The surface of the protein ANKUB1 that this binder covers is a patch of beta strands and neighbouring loops, with aromatic and aliphatic side chains lying among charged ones. The binder is a nanobody of 121 residues. Everything said here about structures and binding comes from computational prediction, not measurement.

Target sequence: MRIFIAFEESFEPFEVSADETVEAVKRMIKDYFYIPLSEDEQGRQYLELMYAGAALENSWSLADVGISFCSILKCFVKRKGDIEASMMRENH

Starting binder: QVQLVESGGGLVQAGGSLRLSCTASGYTFNIILMAWYRQAPGKERELVAAITINGETVYADSVKGRFTISRDNTKNTVSLQMDSLKPEDTAVYYCNALRDDPPHNRLLSFWGQGTQVTVSS

Predicted structure:
Amino acid sequence: MRIFIAFEESFEPFEVSADETVEAVKRMIKDYFYIPLSEDEQGRQYLELMYAGAALENSWSLADVGISFCSILKCFVKRKGDIEASMMRENH
Amino acid sequence: QVQLVESGGGLVQAGGSLRLSCTASGYTFNIILMAWYRQAPGKERELVAAITINGETVYADSVKGRFTISRDNTKNTVSLQMDSLKPEDTAVYYCNALRDDPPHNRLLSFWGQGTQVTVSS
Repeated sequence: MRIFIAFEESFEPFEVSADETVEAVKRMIKDYFYIPLSEDEQGRQYLELMYAGAALENSWSLADVGISFCSILKCFVKRKGDIEASMMRENH
Repeated sequence: QVQLVESGGGLVQAGGSLRLSCTASGYTFNIILMAWYRQAPGKERELVAAITINGETVYADSVKGRFTISRDNTKNTVSLQMDSLKPEDTAVYYCNALRDDPPHNRLLSFWGQGTQVTVSS
């Protein structure tokens, strides 16, 4: 099925299966955009994939979250550690 | 073949509003996305807003809360309501449409000619 990924200033169509896991889609996004994910003393970078205002868990399938034909997903690079504290303040 | 005709551009003072419209004609079957892009002099073309056939939307951060995209699937018309306009919104605005062609496993992109939006201070 056709979906759209928004990442930074880019907005691109992707072809995926509804049975695809969120983890597999993140790998497709990383490879497509050549996203460098660092792991150093400041922490580990990872991709967060969001749909309808909610962050998606890696083990979920796209069908489980109601992602369908022409859904728009947003992708962000996050860093483990400081990101959790910052997200808690922003969600207040 | 899809033709896109834009309208509604012009000159407006900062803080003002404009409404852009774009109508698709020709072979409009399976237009899955319509979008507005803009290009200011000396800058690259950038996405402003997009809307899917299912009504899902995305906006550039610079226009969130000020611009609203809408679509009429029966008329194949997309509109962009631009409120609280700023001089930095000055650009040529382009309508874009994506047509899905499943028999040929391809996605076709069509562009309008552009409409000038000028925001004076």

Residues are numbered sequentially along each chain, not by an antibody scheme. At the start, the binder's CDR1 and CDR2 loops and framework Leu47 together cover the target's Phe4, Phe11, Tyr51 and the stretch from Phe69 to Ile72, while CDR3 reaches its Arg2, Phe4 and Pro13. Each step makes its swaps in the running best, the top binder design so far.

Step 1. With alanine in place of Thr52 and glycine in place of Leu98, is binding increased, decreased or unchanged?

Prediction: Increased, and this becomes the running best. In CDR2, Thr52 rests against target Phe4, Cys70 and Ile72, which alanine only grazes. In CDR3, glycine gives up leucine's contact with Phe4. However, binder Ile32, Asn54 and Asn105 gain contacts with target Arg2, Cys70 and Glu15, respectively. Less bulk may let the surrounding loops settle closer.

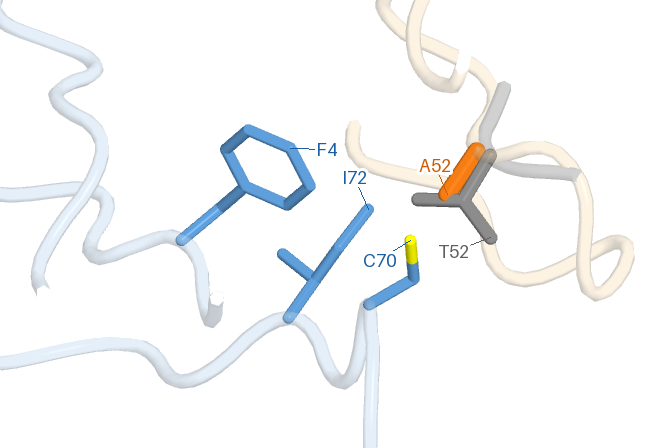
Alanine in place of Thr52, with the old side chain gray, the new one orange, and target Phe4, Cys70 and Ile72 blue. Only one of the repeated predictions is pictured each time, with dashes for its possible hydrogen bonds; some don't hold up in repeat predictions, and the text doesn't count them.

Step 2. Is it true that valine in place of both Asn54 and Glu56, with aspartate in place of Asn105, leaves binding unaffected?

Prediction: No, binding drops sharply, and the swaps are discarded. No reliable complex emerges. In the running best, Glu56 hydrogen-bonds to target Tyr51 and the Ile72 backbone, while binder Asn54 and Asn105 touch target Cys70 and Glu15, respectively. Valine's side chain cannot hydrogen-bond, and aspartate may repel Glu15.

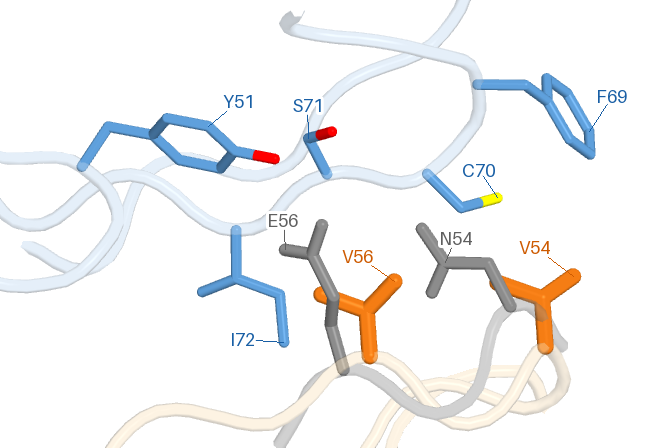
Valine in place of Glu56 and Asn54, near target Tyr51, Cys70 and Ile72.

Step 3. Does the binder gain or lose affinity with isoleucine in place of both Leu33 and Val58, and alanine in place of Pro102?

Prediction: It gains affinity, and all three swaps carry forward. In CDR1, Ile33 keeps leucine's contacts with target Phe4 and Phe11. In CDR2, Ile58 retains target Phe11 and Ile72 and adds Lys74. Binder position 102 makes no consistent contact either way. Fuller hydrophobic packing is a plausible cause, though no swap is tested alone.

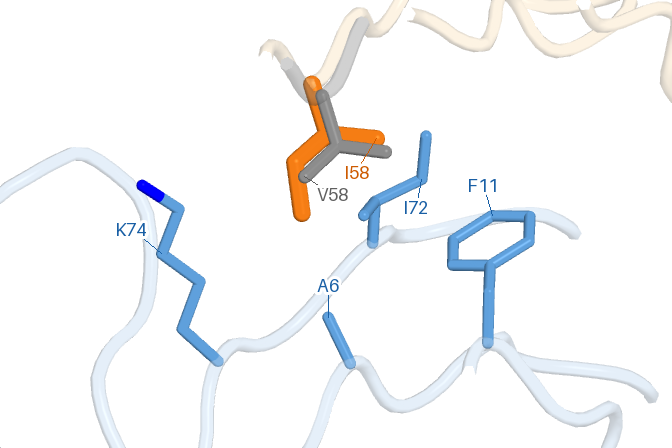
Isoleucine in place of Val58, near target Phe11, Ile72 and Lys74.

Step 4. Does glutamine in place of Asn54, with glycine in place of Arg106, leave binding unchanged?

Prediction: No, binding goes down, so the running best stands. Gln54 keeps the hydrogen bond to the target's Phe69 backbone and adds one to that of Cys70. But Gly106 loses a backbone hydrogen bond to target Arg2, binder Ile53 leaves Cys70, and binder Glu56 loses its bond to target Tyr51. The longer amide may displace its CDR2 neighbours.

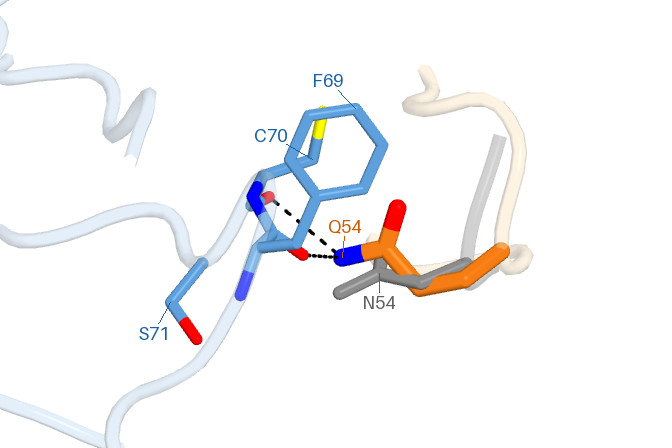
Glutamine in place of Asn54, near target Phe69, Cys70 and Ser71.

Step 5. Is binding increased, decreased or unchanged by arginine in place of Ile53 and tyrosine in place of Ile58?

Prediction: Decreased, and neither swap is kept. Binder position 53 trades target Cys70 for Phe69, while binder Ala52 picks up Cys70. Tyr58 keeps isoleucine's partners and adds target Ala6. These contacts do not readily explain the decline.

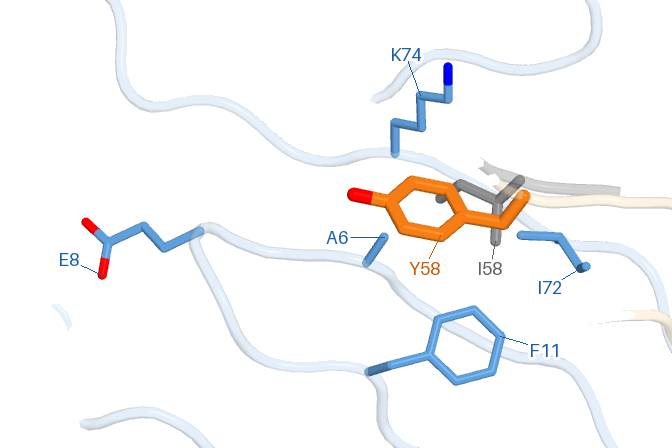
Tyrosine in place of Ile58, near target Ala6, Phe11, Ile72 and Lys74.

Step 6. Would binding be unaffected by serine in place of Ile53, glycine in place of Asp100 and aspartate in place of Ala102?

Prediction: No, it falls steeply, and the running best stays. The variant has no dependable placement. Glycine cannot make Asp100's salt bridge to target Arg2, and serine offers target Cys70 less nonpolar surface than isoleucine. An aspartate at binder position 102, previously without a steady partner, apparently cannot compensate.

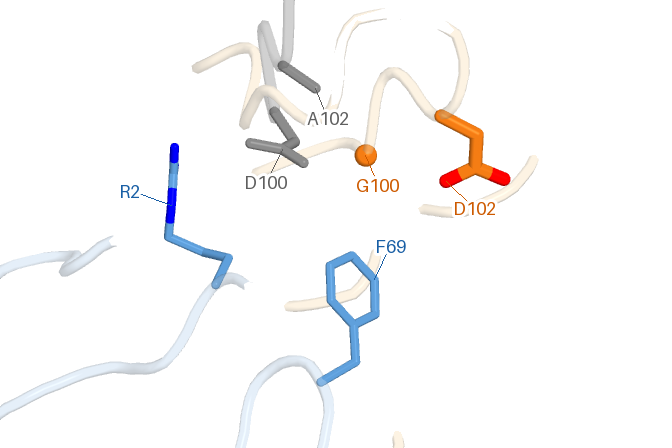
Glycine in place of Asp100 and aspartate in place of Ala102, with target Arg2 and Phe69.

Step 7. Is affinity gained or lost with leucine in place of Ile33, glycine in place of Glu56 and asparagine in place of Ile58?

Prediction: Much affinity is lost, and the swaps are dropped. The bound arrangement is uncertain. Leucine already serves at position 33 in the starting binder, so suspicion falls on removing Glu56's hydrogen bonds and putting a polar amide against target Phe11 and Ile72.

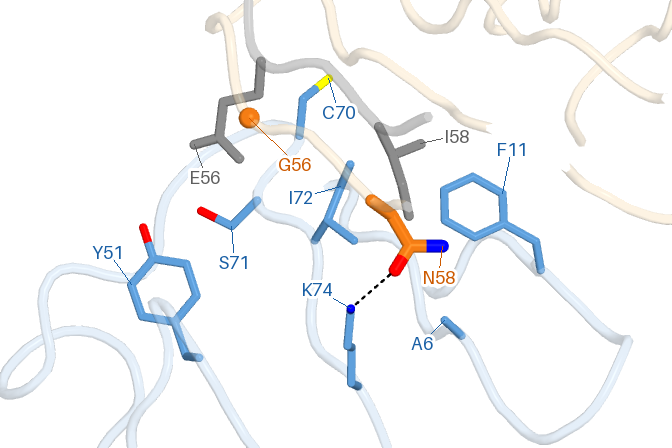
Asparagine in place of Ile58 and glycine in place of Glu56, near target Phe11, Tyr51 and Ile72.

Step 8. Does threonine in place of Ile32, with asparagine in place of Leu107, leave binding unchanged?

Prediction: No, binding goes up, making this the running best. In CDR1, Ile32 touches target Arg2, Phe4, Phe69 and Cys70, whereas threonine keeps only Cys70. In CDR3, Asn107 still meets target Pro13. Binder Ala52 now sits against Cys70, and binder Asp100 against Arg2. Smaller or more polar side chains here may allow a closer fit nearby.

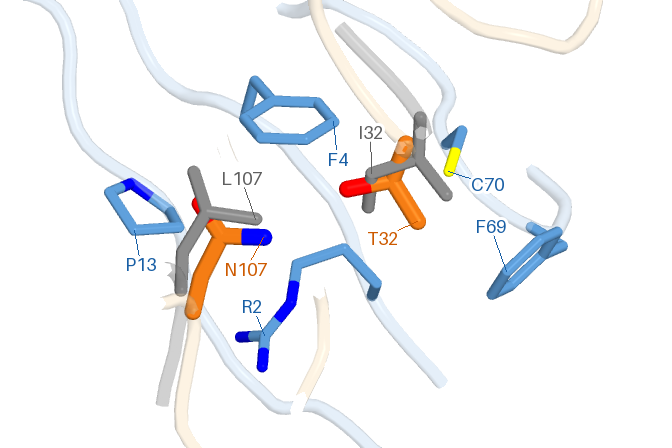
Threonine in place of Ile32 and asparagine in place of Leu107, near target Arg2, Pro13 and Cys70.

Step 9. With aspartate in place of Asn54 and serine in place of Arg106, is binding increased, decreased or unchanged?

Prediction: Greatly decreased, so the running best holds. The model finds no convincing complex. Arg106 only brushes target Arg2 beforehand, whereas binder Asn54 hydrogen-bonds to the target's Phe69 backbone. Aspartate has a similar shape but carries a charge and lacks the amide donor, which may break that link.

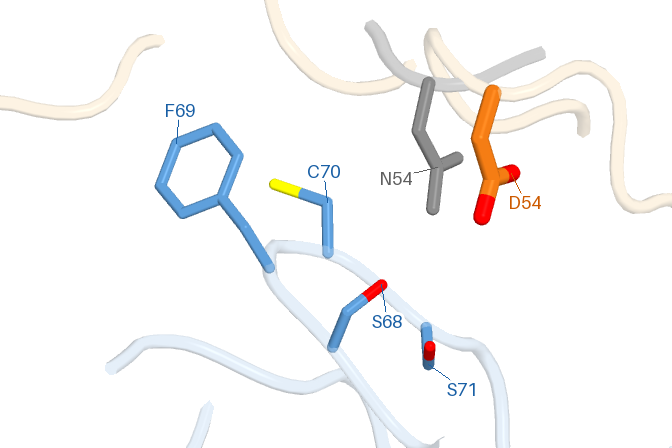
Aspartate in place of Asn54, near target Phe69 and Cys70.

Step 10. Is it true that valine in place of Arg106 and glutamate in place of Asn107 leave binding unaffected?

Prediction: Yes, essentially unaffected, and the running best is retained. Val106 makes a backbone hydrogen bond to target Arg2. Binder Glu107 keeps target Pro13, adds Phe4 and forms a salt bridge with Arg2. Meanwhile binder Asp100 loses its close packing with Arg2, so gains and losses may cancel.

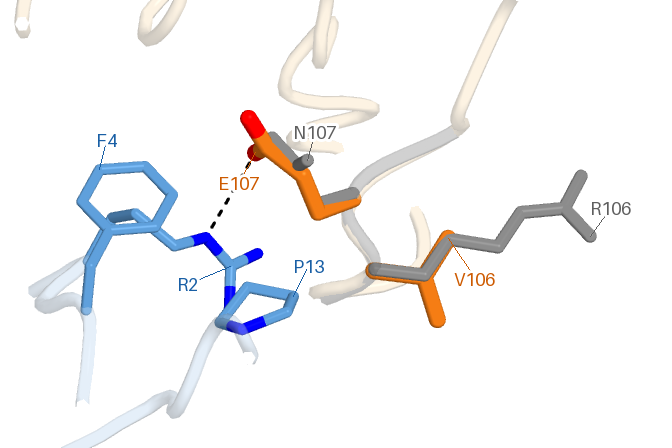
Glutamate in place of Asn107 and valine in place of Arg106, near target Arg2, Phe4 and Pro13.

Step 11. Does the binder gain or lose affinity with tyrosine in place of Ile58, threonine in place of Asn105 and glutamate in place of Asn107?

Prediction: It loses a great deal, and nothing carries forward. Tyr58 reaches target Ala6 but loses Phe11. Binder Thr105 keeps target Glu15, and binder Glu107 again pairs with target Arg2 as Asp100's packing there lapses. Tyrosine also features in the decline at step 5, suggesting that its ring fits poorly.

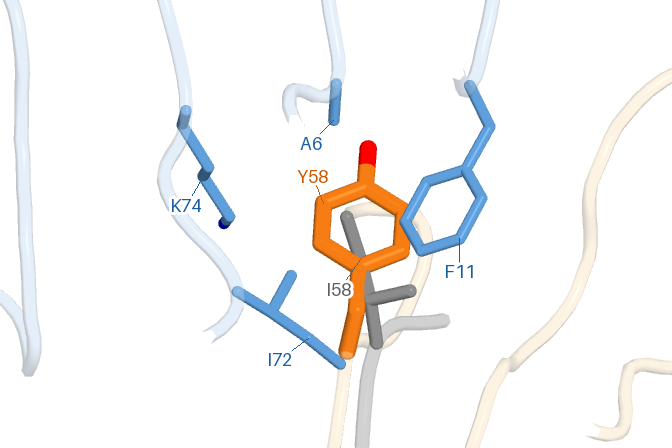
Tyrosine in place of Ile58, with target Ala6, Phe11, Ile72 and Lys74.

Step 12. Is binding unchanged by phenylalanine in place of Ile33, tyrosine in place of Asn54 and glutamate in place of Asp100?

Prediction: No, it goes far down, and the variant is set aside. Its contacts cannot be assigned reliably. The rings may crowd target Phe4 and Phe11, where the isoleucine sits, and Phe69 and Cys70, where the asparagine sits. Glutamate keeps the charge, but its length could misalign the bridge to target Arg2.

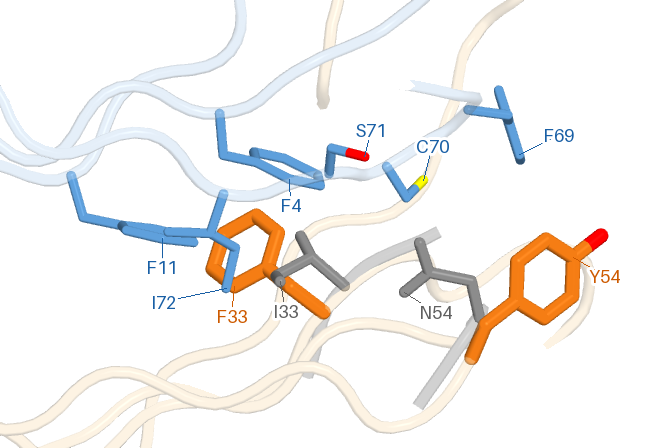
Phenylalanine in place of Ile33 and tyrosine in place of Asn54, near target Phe4, Phe11, Phe69 and Cys70.

Step 13. Is binding increased, decreased or unchanged by glutamine in place of Ala50, methionine in place of Glu56 and glycine in place of Asp100?

Prediction: Strongly decreased, leaving the running best as it is. No trustworthy complex results. Glutamine may be too large for alanine's spot against target Phe11, methionine cannot reproduce glutamate's hydrogen bonds to target Tyr51, Ser71 and Ile72, and glycine removes the charge paired with target Arg2. Any of these could contribute.

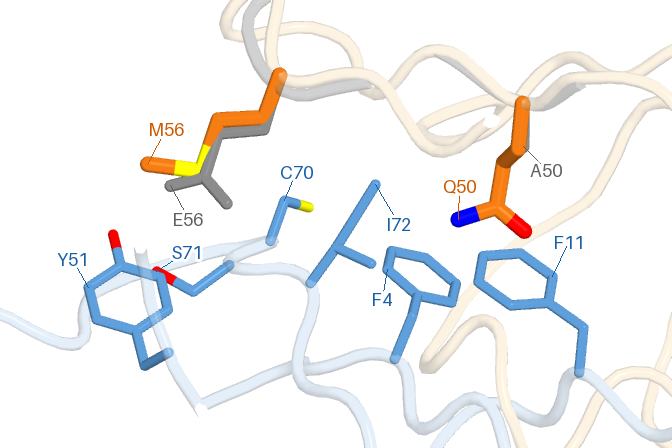
Methionine in place of Glu56 and glutamine in place of Ala50, overlaid on the earlier pose near target Phe11, Tyr51 and Ser71.

Step 14. Would serine in place of Ile33 and phenylalanine in place of Ala52 leave binding unaffected?

Prediction: No, binding drops heavily, and both swaps are rejected. The binder's position is unresolved. Serine probably covers target Phe4 and Phe11 less well than isoleucine, while a ring may not fit where alanine meets target Cys70 and Ile72.

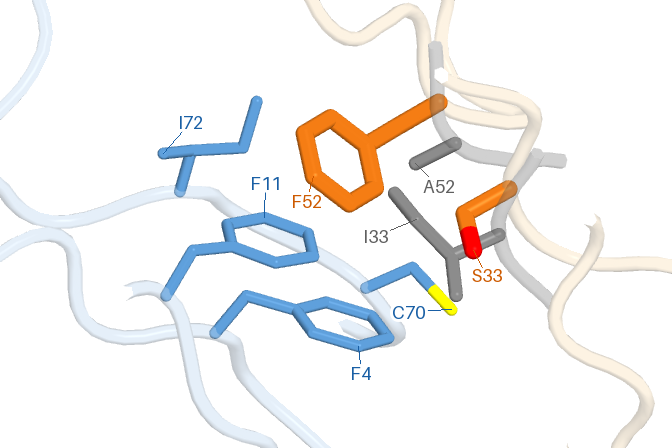
Phenylalanine in place of Ala52 and serine in place of Ile33, near target Phe4, Phe11, Cys70 and Ile72.

Step 15. Is affinity gained or lost with phenylalanine in place of Ala52 and glutamate in place of Asp100?

Prediction: It is lost by a wide margin, so the running best remains. No credible complex appears. Crowding at target Cys70 and Ile72 and a distorted salt bridge to target Arg2 are both plausible. Each swap appears in an earlier large loss, but never alone.

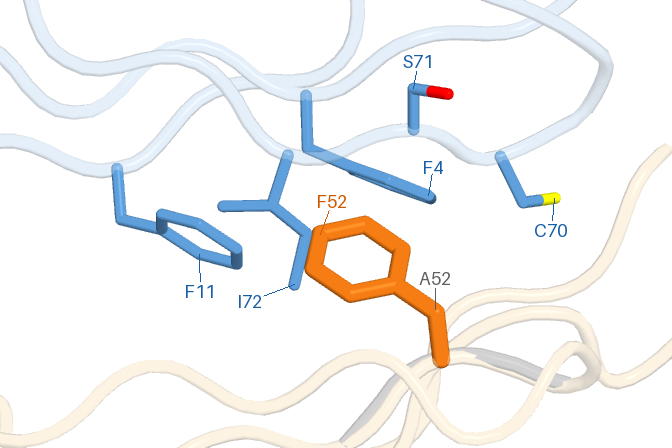
Phenylalanine in place of Ala52, overlaid on the earlier pose near target Phe4, Cys70 and Ile72.

Step 16. Does lysine in place of both Ile33 and Thr57, with glutamine in place of Ile58, leave binding unchanged?

Prediction: No, binding weakens greatly, and no swap is kept. The variant cannot be placed with confidence. Thr57 only skims target Ile72 in the running best, but both isoleucines lie against target Phe11. Burying charged or polar groups on that aromatic surface is probably costly.

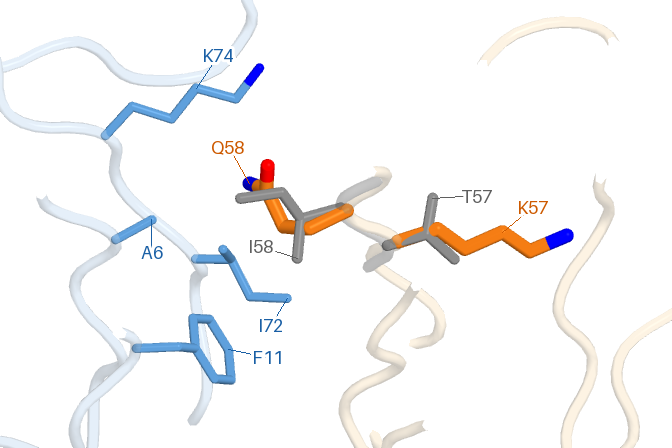
Glutamine in place of Ile58 and lysine in place of Thr57, overlaid on the earlier pose near target Phe11, Ile72 and Lys74.

Step 17. With leucine in place of Ile33 and serine in place of both Ala50 and Ile53, is binding increased, decreased or unchanged?

Prediction: Sharply decreased, and the running best stands. The modelled arrangement is unreliable. Since the starting binder accommodates Leu33, the serines are likelier causes, bringing hydroxyls to where alanine meets target Phe11 and isoleucine meets target Cys70.

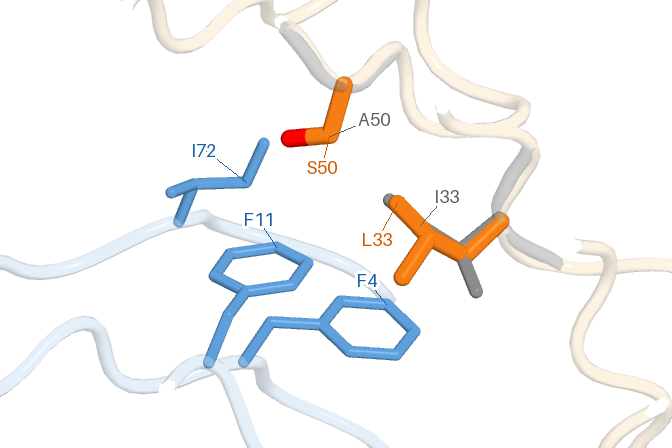
Leucine in place of Ile33 and serine in place of Ala50, overlaid on the earlier pose near target Phe4, Phe11 and Ile72.

The overall best is the design from step 8, which carries Thr32, Ile33, Ala52, Ile58, Gly98, Ala102 and Asn107. It is predicted to bind far better than the start, with a confidently modelled interface.

Final binder: QVQLVESGGGLVQAGGSLRLSCTASGYTFNITIMAWYRQAPGKERELVAAIAINGETIYADSVKGRFTISRDNTKNTVSLQMDSLKPEDTAVYYCNAGRDDAPHNRNLSFWGQGTQVTVSS

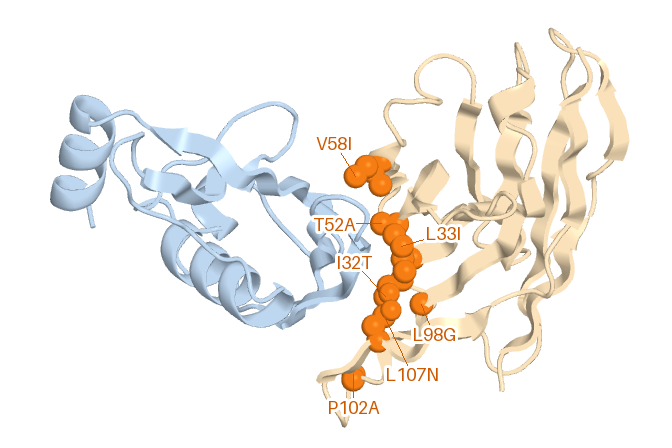
The final complex, with the target pale blue, the binder pale orange and side chains that differ from the start as orange spheres.

Against this target, the predictions favor moderately sized nonpolar side chains over its Phe4, Phe11, Cys70 and Ile72: isoleucine at binder positions 33, 53 and 58, alanine at 50 and 52, and framework Leu47. They also favor closely matched polar partners. Binder Asn54 offers an amide to the target's Phe69 backbone, binder Glu56 hydrogen-bonds to target Tyr51, Ser71 and the Ile72 backbone, and binder Asp100 pairs with target Arg2. The binder's polar Thr32 and Asn107 are favored as a pair.

The predictions disfavor designs with aromatic rings at binder positions 33, 52, 54 or 58, polar replacements at 33, 50, 53 or 58, or changes to Asn54, Glu56 or Asp100, even conservative ones. Because the swaps always come in groups, each preference is an inference, and added contacts alone do not ensure better predicted binding.